# An antibody Fv against a PadR-family protein, step by step

The target was a transcription regulator PadR N-terminal domain-containing protein from Enterococcaceae.

Target sequence: MKSNQLPLTETVFYLLIAFSEPIYGYLAIKKIEELSQREVRIAAGTMYGAIENFLKLDMLQQLSSNNERRKIYQTTKYGKQILEAEVLRMQHCINIFDSNNRGEKNEETI

Starting Fv: VH: EVQLVESGGGLVQPGGSLRLSCAASGYTFSSYDIHWVRQAPGKGLEWIGGILRRIDYPIFSPKFKGRFTISADTSKNTAYLQMNSLRAEDTAVYYCARDSPDSDFDYWGQGTLVTVSS VL: DIQMTQSPSSLSASVGDRVTITCRASSSYVGDDVHWYQQKPGKAPKLLIYSASNLQSGVPSRFSGSRSGTDFTLTISSLQPEDFATYYCQQSWIRRTFGQGTKVEIK

Predicted complex (target, then binder):
Amino acid sequence: MKSNQLPLTETVFYLLIAFSEPIYGYLAIKKIEELSQREVRIAAGTMYGAIENFLKLDMLQQLSSNNERRKIYQTTKYGKQILEAEVLRMQHCINIFDSNNRGEKNEETI
Amino acid sequence: EVQLVESGGGLVQPGGSLRLSCAASGYTFSSYDIHWVRQAPGKGLEWIGGILRRIDYPIFSPKFKGRFTISADTSKNTAYLQMNSLRAEDTAVYYCARDSPDSDFDYWGQGTLVTVSS
Amino acid sequence: DIQMTQSPSSLSASVGDRVTITCRASSSYVGDDVHWYQQKPGKAPKLLIYSASNLQSGVPSRFSGSRSGTDFTLTISSLQPEDFATYYCQQSWIRRTFGQGTKVEIK
Repeated sequence: MKSNQLPLTETVFYLLIAFSEPIYGYLAIKKIEELSQREVRIAAGTMYGAIENFLKLDMLQQLSSNNERRKIYQTTKYGKQILEAEVLRMQHCINIFDSNNRGEKNEETI
Repeated sequence: EVQLVESGGGLVQPGGSLRLSCAASGYTFSSYDIHWVRQAPGKGLEWIGGILRRIDYPIFSPKFKGRFTISADTSKNTAYLQMNSLRAEDTAVYYCARDSPDSDFDYWGQGTLVTVSS
Repeated sequence: DIQMTQSPSSLSASVGDRVTITCRASSSYVGDDVHWYQQKPGKAPKLLIYSASNLQSGVPSRFSGSRSGTDFTLTISSLQPEDFATYYCQQSWIRRTFGQGTKVEIK
């Protein structure tokens, strides 16, 4: 169940980070462009589709009223746990790649 | 009501191994994460790692990965810290702490002392 | 790793004093994910403030927390005899990191 959510797509990864602090949904795209320092550019339709799924999975919470035109979202504690697990997975991959040069790798991930 | 009790501490020689237990009661064990935090004599608090119960996934400080492992047994309401290749600098009081979904480390055990000395 | 730099490392104060302890995070990514604990000698830590400014249930209202950017502050509005202890901040954004601690002593 929960392990089946890893690995995260690039879109999912950056959206969970972008919503680490409460933010209007429409600003997340620009925040991701800043954070990536490169051109991770997410179409609005893709973002709102992902937001809908995050809400269903309890990875994101809506902080504004449903009647508000502009919605504010924040990554939940569970969403942050998923993010931590993905970071650990990626660090393990890096450690495996590096293992030929130092024998066995027992390094932690971030 | 909520109670965490560590056990398994003691004297061990460098290079040895020790398994600590954290027996939990007064709440639904599988609904809350368990973390391990240590404190060397006269020093500050140091986070070791935890087990995320919703996804059954351990997370660790980079300092301890590879020597320490964390697990939980729901049938016994107990979390474990397995410590291998122990060193003198691992001498500390070891606490387990419950991580609340709504806050953070809201309940702590009283700690168990581990002394690594030849 | 995110470092939490706590200041001061110790202070002396009298009962009734206003006490302020500061903690600086090395990354703005922590947001509000900083918590404060009290520890008395020979005892386990006790959660006081979670998520920068929320008072934990059962903790006296003389304790408060605030955030300004990456600077976090624990304030005791009127120090009581039972408040002489060591205080720690801790981030939970990614992994967990404690500050070095601040010992509050009787003057």

None of these binders was made or assayed; all structures and binding effects are predictions. Binder residues are labelled VH or VL and numbered sequentially along each chain, while residues without a chain label belong to the target.

The starting design sat mainly along the target helix running from Lys77 past Leu88. In CDR-H2, VH Leu52 lay against Gln81, VH Arg54 against Asp58 and Tyr78, VH Ile55 against Lys2, Tyr78 and Ile82, and VH Tyr57 against Ala85 and Leu88. In CDR-L3, VL Trp93 met Ser20 and Lys80, and VL Ile94 met Val87.

Salt bridges joined VH Arg54 to Asp58, VH Asp99 to Lys77, VL Asp33 to Lys80, VL Arg67 to Glu21 and VL Arg96 to Glu84. VH Asp33 hydrogen-bonded to Gln81, while backbone hydrogen bonds linked VH Ser100 with Lys77 and VL Arg95 with Glu84.

## Step 1: VH Arg54 to Asn

Changing VH Arg54 to Asn sent computed binding sharply down. The arginine had paired with Asp58 and rested on Tyr78, whereas the variant could not be placed reliably. Asparagine is shorter and neutral, so it probably supplied neither the reach nor the charge. The starting design remained the current lead.

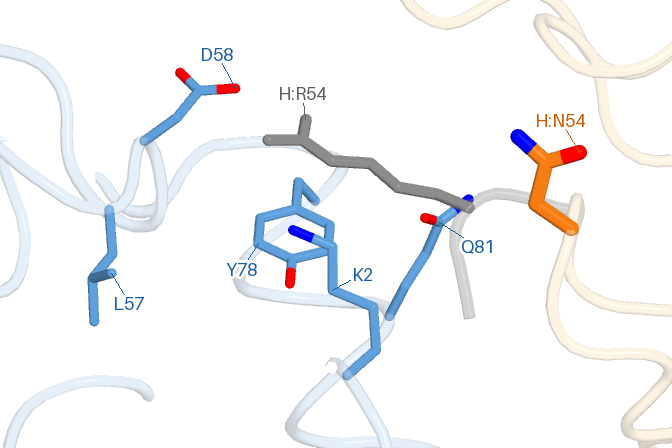
VH Arg54 (gray) to Asn (orange), overlaid on the earlier pose, with target Lys2, Leu57, Asp58, Tyr78 and Gln81 in blue. Throughout, dashed lines are the polar contacts of just the one model drawn; the description keeps to bonds found in a majority of the models.

## Step 2: VH Pro101 to Ser

With VH Pro101 to Ser, computed binding went up. Both residues only grazed Lys77, but elsewhere VH Ile55 gained packing against Gln81, and VL Trp93 against Leu83. Removing proline's backbone constraint from CDR-H3 may have let the Fv settle more closely. This variant became the current lead.

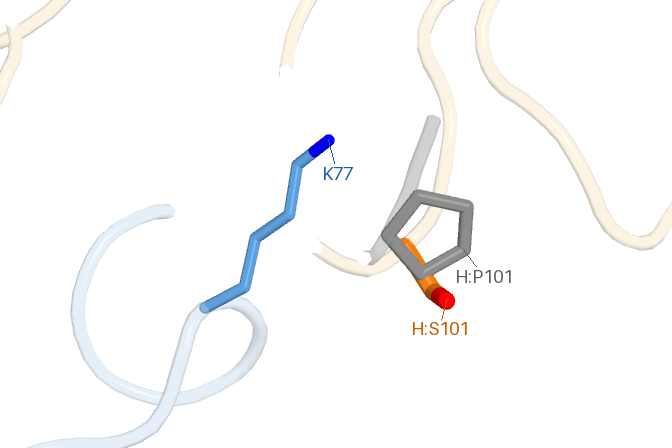
VH Pro101 to Ser beside target Lys77.

## Step 3: VH Arg54 to Tyr and VH Asp99 to Ser

Combining VH Arg54 to Tyr with VH Asp99 to Ser drove computed binding far down. The old residues had formed salt bridges with Asp58 and Lys77, respectively, and no dependable pose emerged without them. Lost charge pairing is a plausible cause, though this step could not separate the substitutions. Neither was kept.

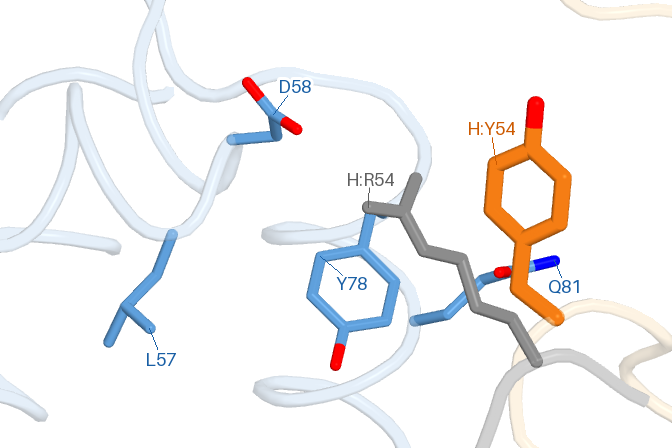
VH Arg54 to Tyr with target Leu57, Asp58, Tyr78 and Gln81.

## Step 4: VH Leu52 to Asp

Computed binding went down steeply with VH Leu52 to Asp. Leucine had lain against Gln81, and the variant's placement was uncertain. Aspartate likely put a charge where a nonpolar surface had fitted, at a high cost in shedding water. Leucine stayed.

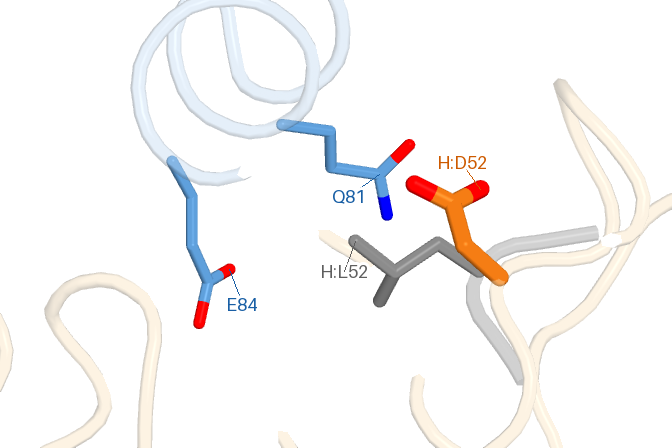
VH Leu52 to Asp, overlaid on the earlier pose, near target Gln81 and Glu84.

## Step 5: VH Pro58 to Leu

The substitution VH Pro58 to Leu brought computed binding down. Proline had touched Met1, while leucine found no lasting partner, and the backbone hydrogen bond between VL Arg95 and Glu84 disappeared. Proline, which may have helped shape CDR-H2, was retained.

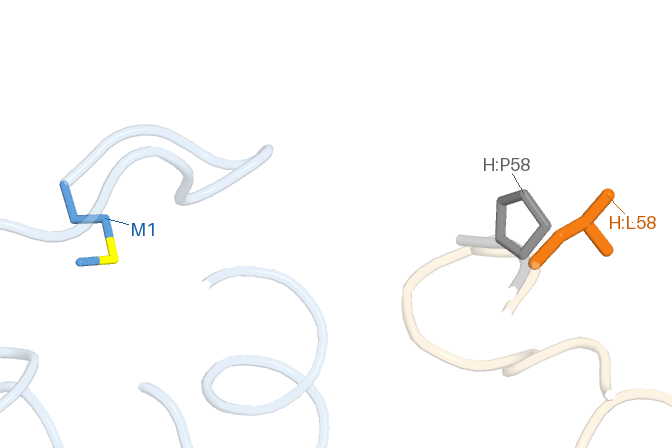
VH Pro58 to Leu beside target Met1.

## Step 6: VH Asp33 to Tyr

After VH Asp33 was changed to Tyr, computed binding went far down. This CDR-H1 aspartate had hydrogen-bonded to Gln81, and the variant had no well-defined binding position. A bulky ring probably fitted poorly in a spot suited to a small polar group. The current lead stood.

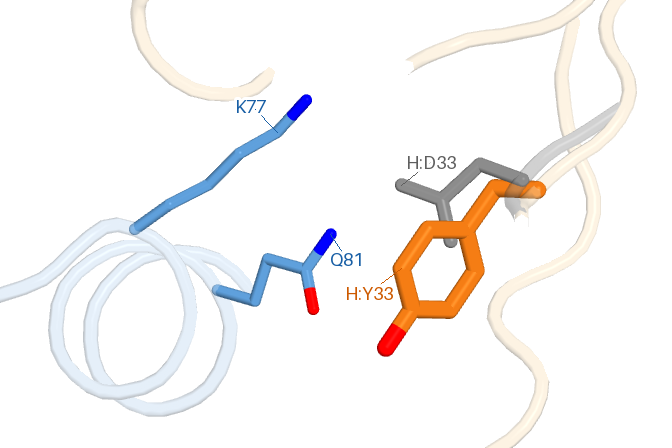
VH Asp33 to Tyr, overlaid on the earlier pose, with target Lys77 and Gln81.

## Step 7: VH Ser100 to Glu

VH Ser100 to Glu took computed binding down by a wide margin. Serine had shared a backbone hydrogen bond with Lys77; the variant gave no trustworthy arrangement to inspect. An acid near lysine can look attractive, but the longer side chain may have crowded CDR-H3. Serine was kept.

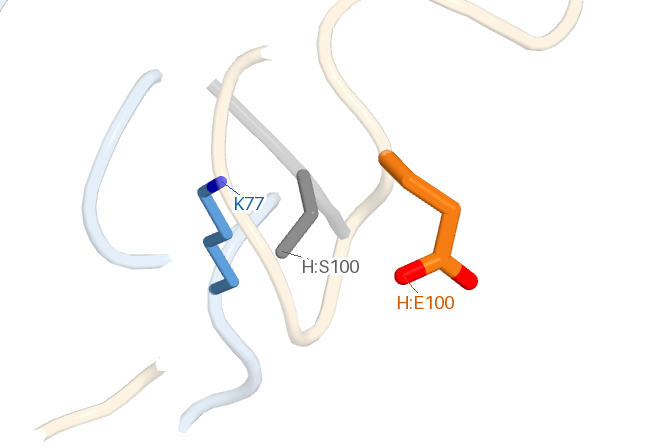
VH Ser100 to Glu near target Lys77.

## Step 8: VH Asp99 to Gly

Changing VH Asp99 to Gly left computed binding about level. The salt bridge to Lys77 gave way to a glancing contact, suggesting that this pair contributed little overall. In hindsight, that points toward VH Arg54 as the larger loss in step 3. Glycine was not carried forward.

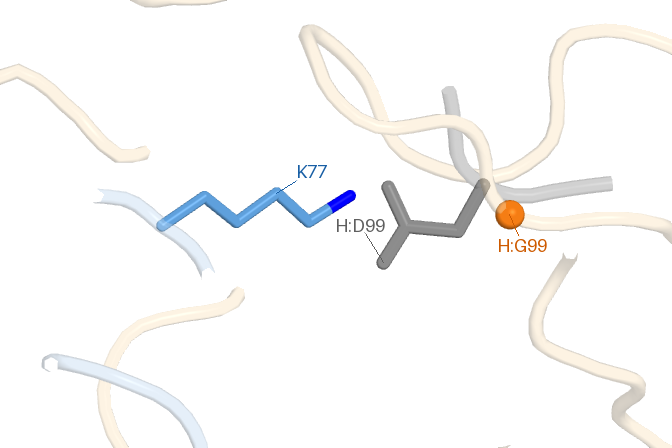
VH Asp99 to Gly beside target Lys77.

## Step 9: VL Ile94 to Phe

Computed binding went up with VL Ile94 to Phe. Isoleucine had contacted Glu84 and Val87 in the current lead. Phenylalanine kept both and reached Leu88, while VL Arg95 lost its packing there. The larger ring likely covered this nonpolar stretch of helix better. The variant became the current lead.

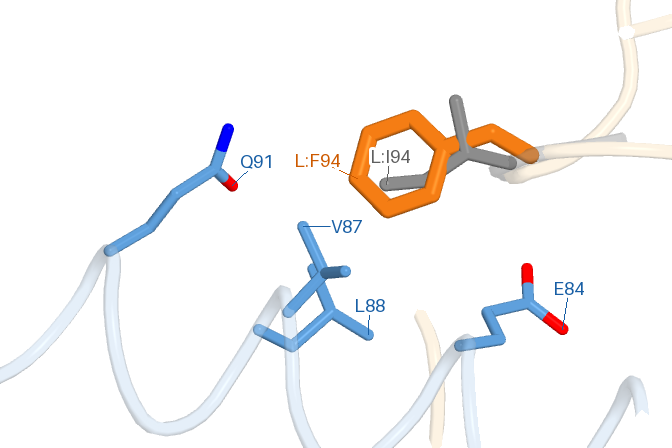
VL Ile94 to Phe with target Glu84, Val87, Leu88 and Gln91.

## Step 10: VH Ile55 to Ala

Trimming VH Ile55 to Ala moved computed binding down. Isoleucine had nestled against Tyr78, Gln81 and Ile82, of which alanine kept only Gln81. A new backbone hydrogen bond to Ser3, and contact between VH Tyr57 and Leu6, apparently did not repay the lost hydrophobic packing. Isoleucine stayed.

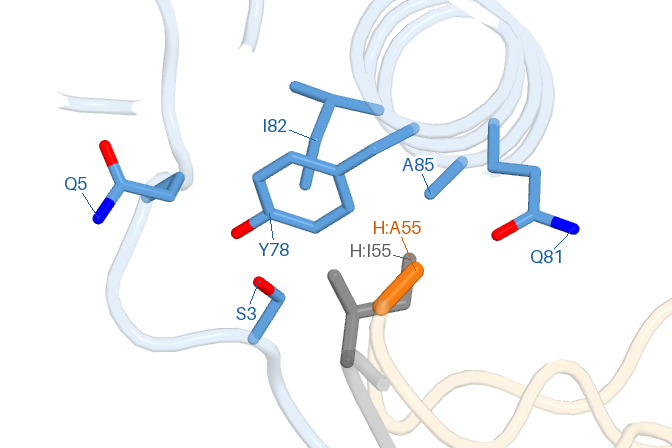
VH Ile55 to Ala among target Ser3, Tyr78, Gln81 and Ile82.

## Step 11: VH Asp102 to Tyr and VL Tyr29 to Gly

When VH Asp102 to Tyr and VL Tyr29 to Gly were made together, computed binding went up. Neither residue at VH position 102 held a persistent target contact, and glycine in CDR-L1 gave up the old tyrosine's contact with Ile17. The contacts did not explain the gain, and neither substitution can be credited alone. Both entered the current lead.

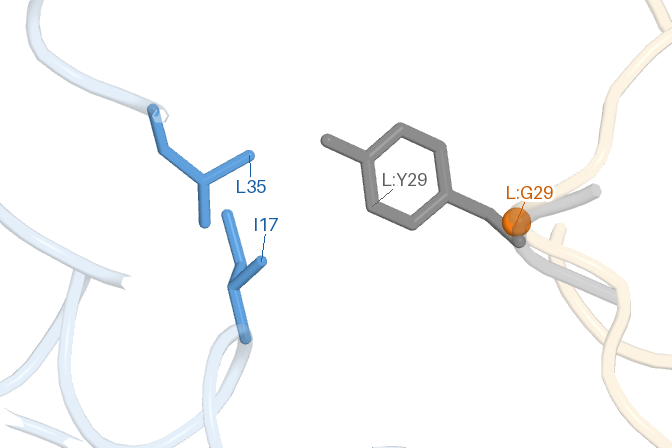
VL Tyr29 to Gly with target Ile17 and Leu35.

## Step 12: VH Ile59 to Thr

With VH Ile59 to Thr, computed binding went down. Packing against Leu88 was exchanged for a hydrogen bond to Glu84. Elsewhere, VH Tyr57 reached Leu6, and hydrogen bonds linked VH Ser103 with Lys77 and VL Arg95 with Gln91, but VH Asp33 lost a salt bridge it had acquired with Lys77. The additions seemingly counted for less than that bridge and the nonpolar cover on Leu88. Threonine was dropped.

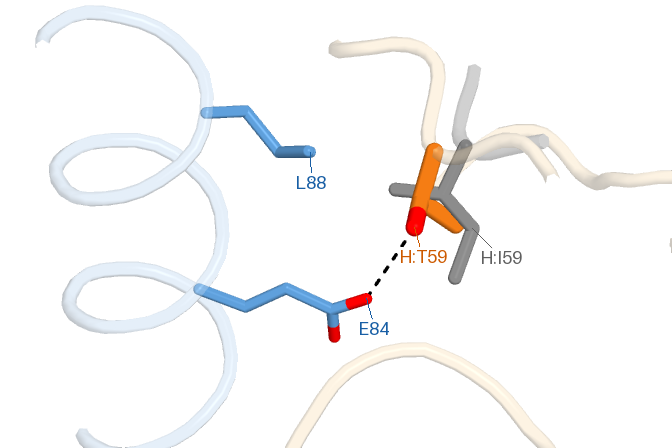
VH Ile59 to Thr near target Glu84 and Leu88.

## Step 13: VH Tyr57 to Ala

Reducing VH Tyr57 to Ala sent computed binding down. The ring had covered Ala85 and Leu88, whereas alanine merely brushed Met1. Lys77 again gained a backbone hydrogen bond with VH Ser103 and lost its bridge to VH Asp33. Uncovering the helix's nonpolar surface probably contributed, and tyrosine was retained.

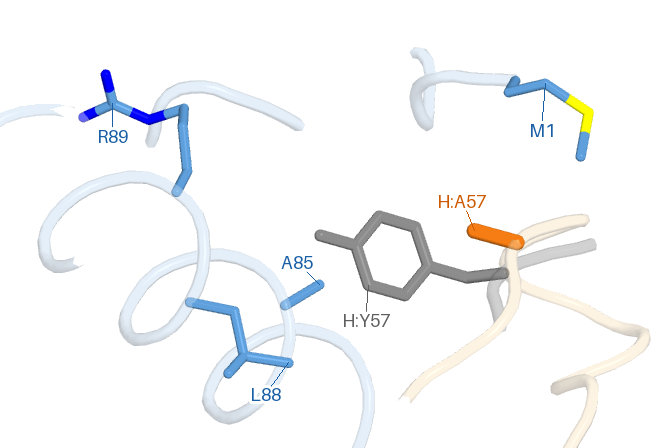
VH Tyr57 to Ala with target Met1, Ala85, Leu88 and Arg89.

## Step 14: VL Trp93 to Ile

VL Trp93 to Ile pushed computed binding sharply down. Tryptophan had spanned Ser20, Lys80 and Leu83, but isoleucine reached only Lys80. Hydrophobic character alone seemed insufficient without the breadth of the indole ring. The current lead was unchanged.

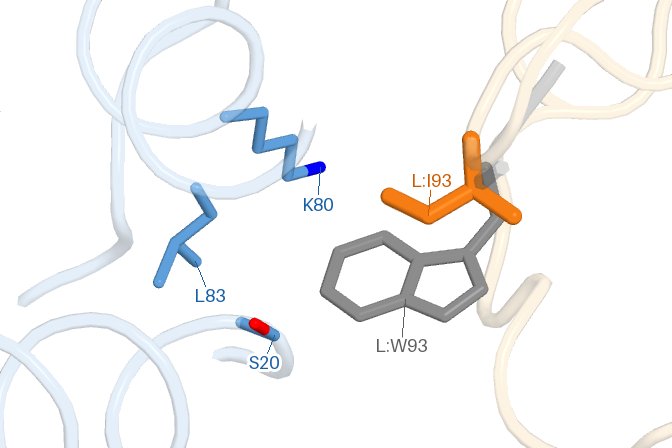
VL Trp93 to Ile with target Ser20, Lys80 and Leu83.

## Step 15: VH Asp99 to Glu

Computed binding held roughly steady with VH Asp99 to Glu. Glutamate preserved the salt bridge to Lys77 and added packing against it. Together with the glycine result, this suggested that contact from this position mattered little. Aspartate remained.

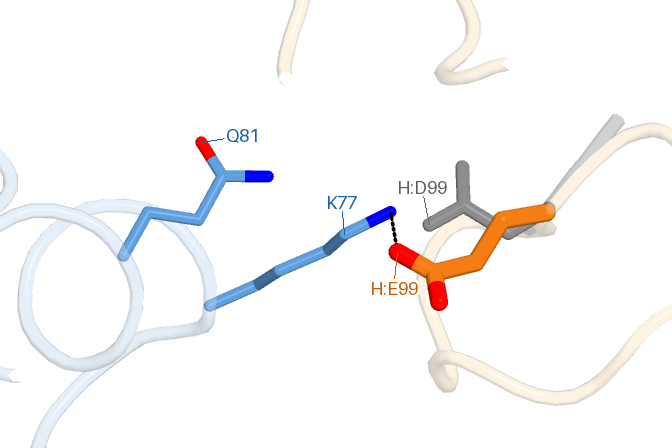
VH Asp99 to Glu near target Lys77 and Gln81.

## Step 16: VH Ile55 to Ser and VH Asp99 to Tyr

Pairing VH Ile55 to Ser with VH Asp99 to Tyr brought computed binding far down. Isoleucine had rested on Tyr78 and Gln81, and aspartate had paired with Lys77; the variant's pose was unresolved. Lost packing would agree with step 10, but tyrosine's bulk could also have interfered. Neither substitution was adopted.

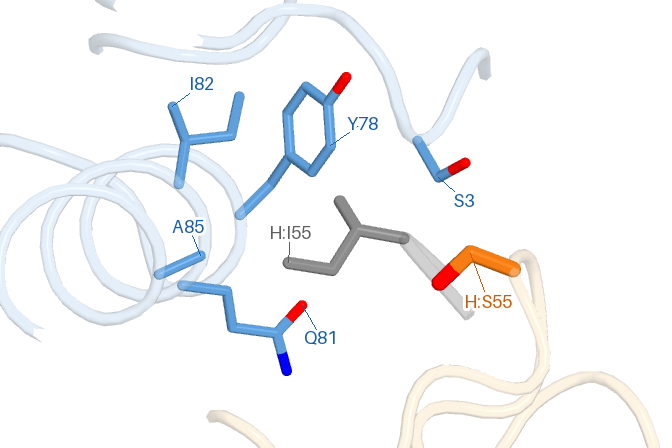
VH Ile55 to Ser, overlaid on the earlier pose, with target Ser3, Tyr78, Gln81, Ile82 and Ala85.

## Step 17: VH Ile55 to Trp

On enlarging VH Ile55 to Trp, computed binding went down steeply. Tryptophan kept Gln81 and reached Ile82 and Ala85, but lost Tyr78. Lys77 traded its salt bridge with VH Asp33 for one with VH Asp104 and a backbone hydrogen bond with VH Ser103. The large ring may have shifted the interface out of its closer fit, and it was not kept.

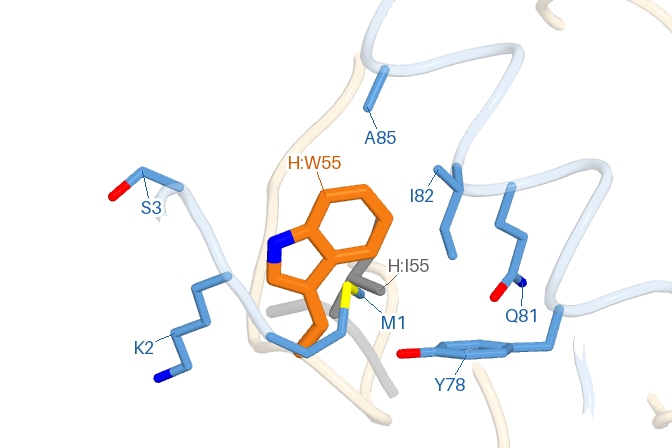
VH Ile55 to Trp with target residues including Tyr78, Gln81, Ile82 and Ala85.

## The final design and what the target favors

The best design was the lead from step 11, carrying VH Pro101 to Ser, VH Asp102 to Tyr, VL Tyr29 to Gly and VL Ile94 to Phe. Its computed binding was far above that of the start, and its interface was modelled with confidence.

Final Fv: VH: EVQLVESGGGLVQPGGSLRLSCAASGYTFSSYDIHWVRQAPGKGLEWIGGILRRIDYPIFSPKFKGRFTISADTSKNTAYLQMNSLRAEDTAVYYCARDSSYSDFDYWGQGTLVTVSS VL: DIQMTQSPSSLSASVGDRVTITCRASSSGVGDDVHWYQQKPGKAPKLLIYSASNLQSGVPSRFSGSRSGTDFTLTISSLQPEDFATYYCQQSWFRRTFGQGTKVEIK

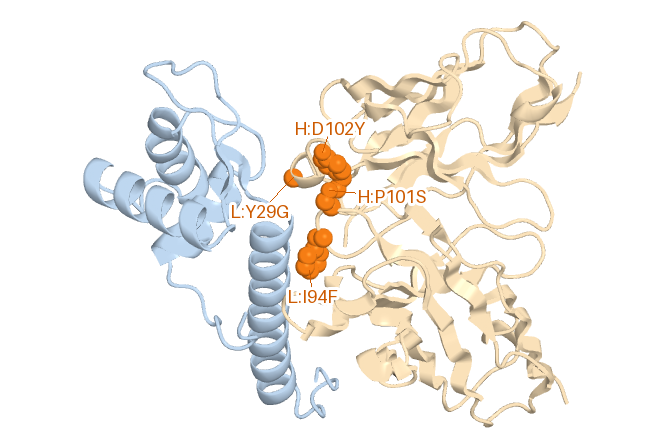
The final complex, with the target pale blue, the binder pale orange and side chains that differ from the start as orange spheres.

The predictions favored well-fitted nonpolar cover along the target helix: leucine at VH 52 against Gln81, a medium-sized hydrophobic residue at VH 55 against Tyr78, and isoleucine at VH 59 against Leu88. Aromatic rings were preferred at VH 57 over Ala85 and Leu88, at VL 93 across Ser20, Lys80 and Leu83, and at VL 94 over Val87 and Leu88.

Around that surface, they favored arginine at VH 54 opposite Asp58 and a small acid at VH 33 beside Lys77 and Gln81, along with serine at VH 100 and 101 and proline at VH 58. VH 99 tolerated glycine or glutamate, so a modelled salt bridge was not always needed.

The changes to avoid, by these predictions, were removing the charge facing Asp58, placing an acid at VH 52 or VH 100, shrinking the side chains that covered the helix, and putting a large ring at VH 33 or VH 55.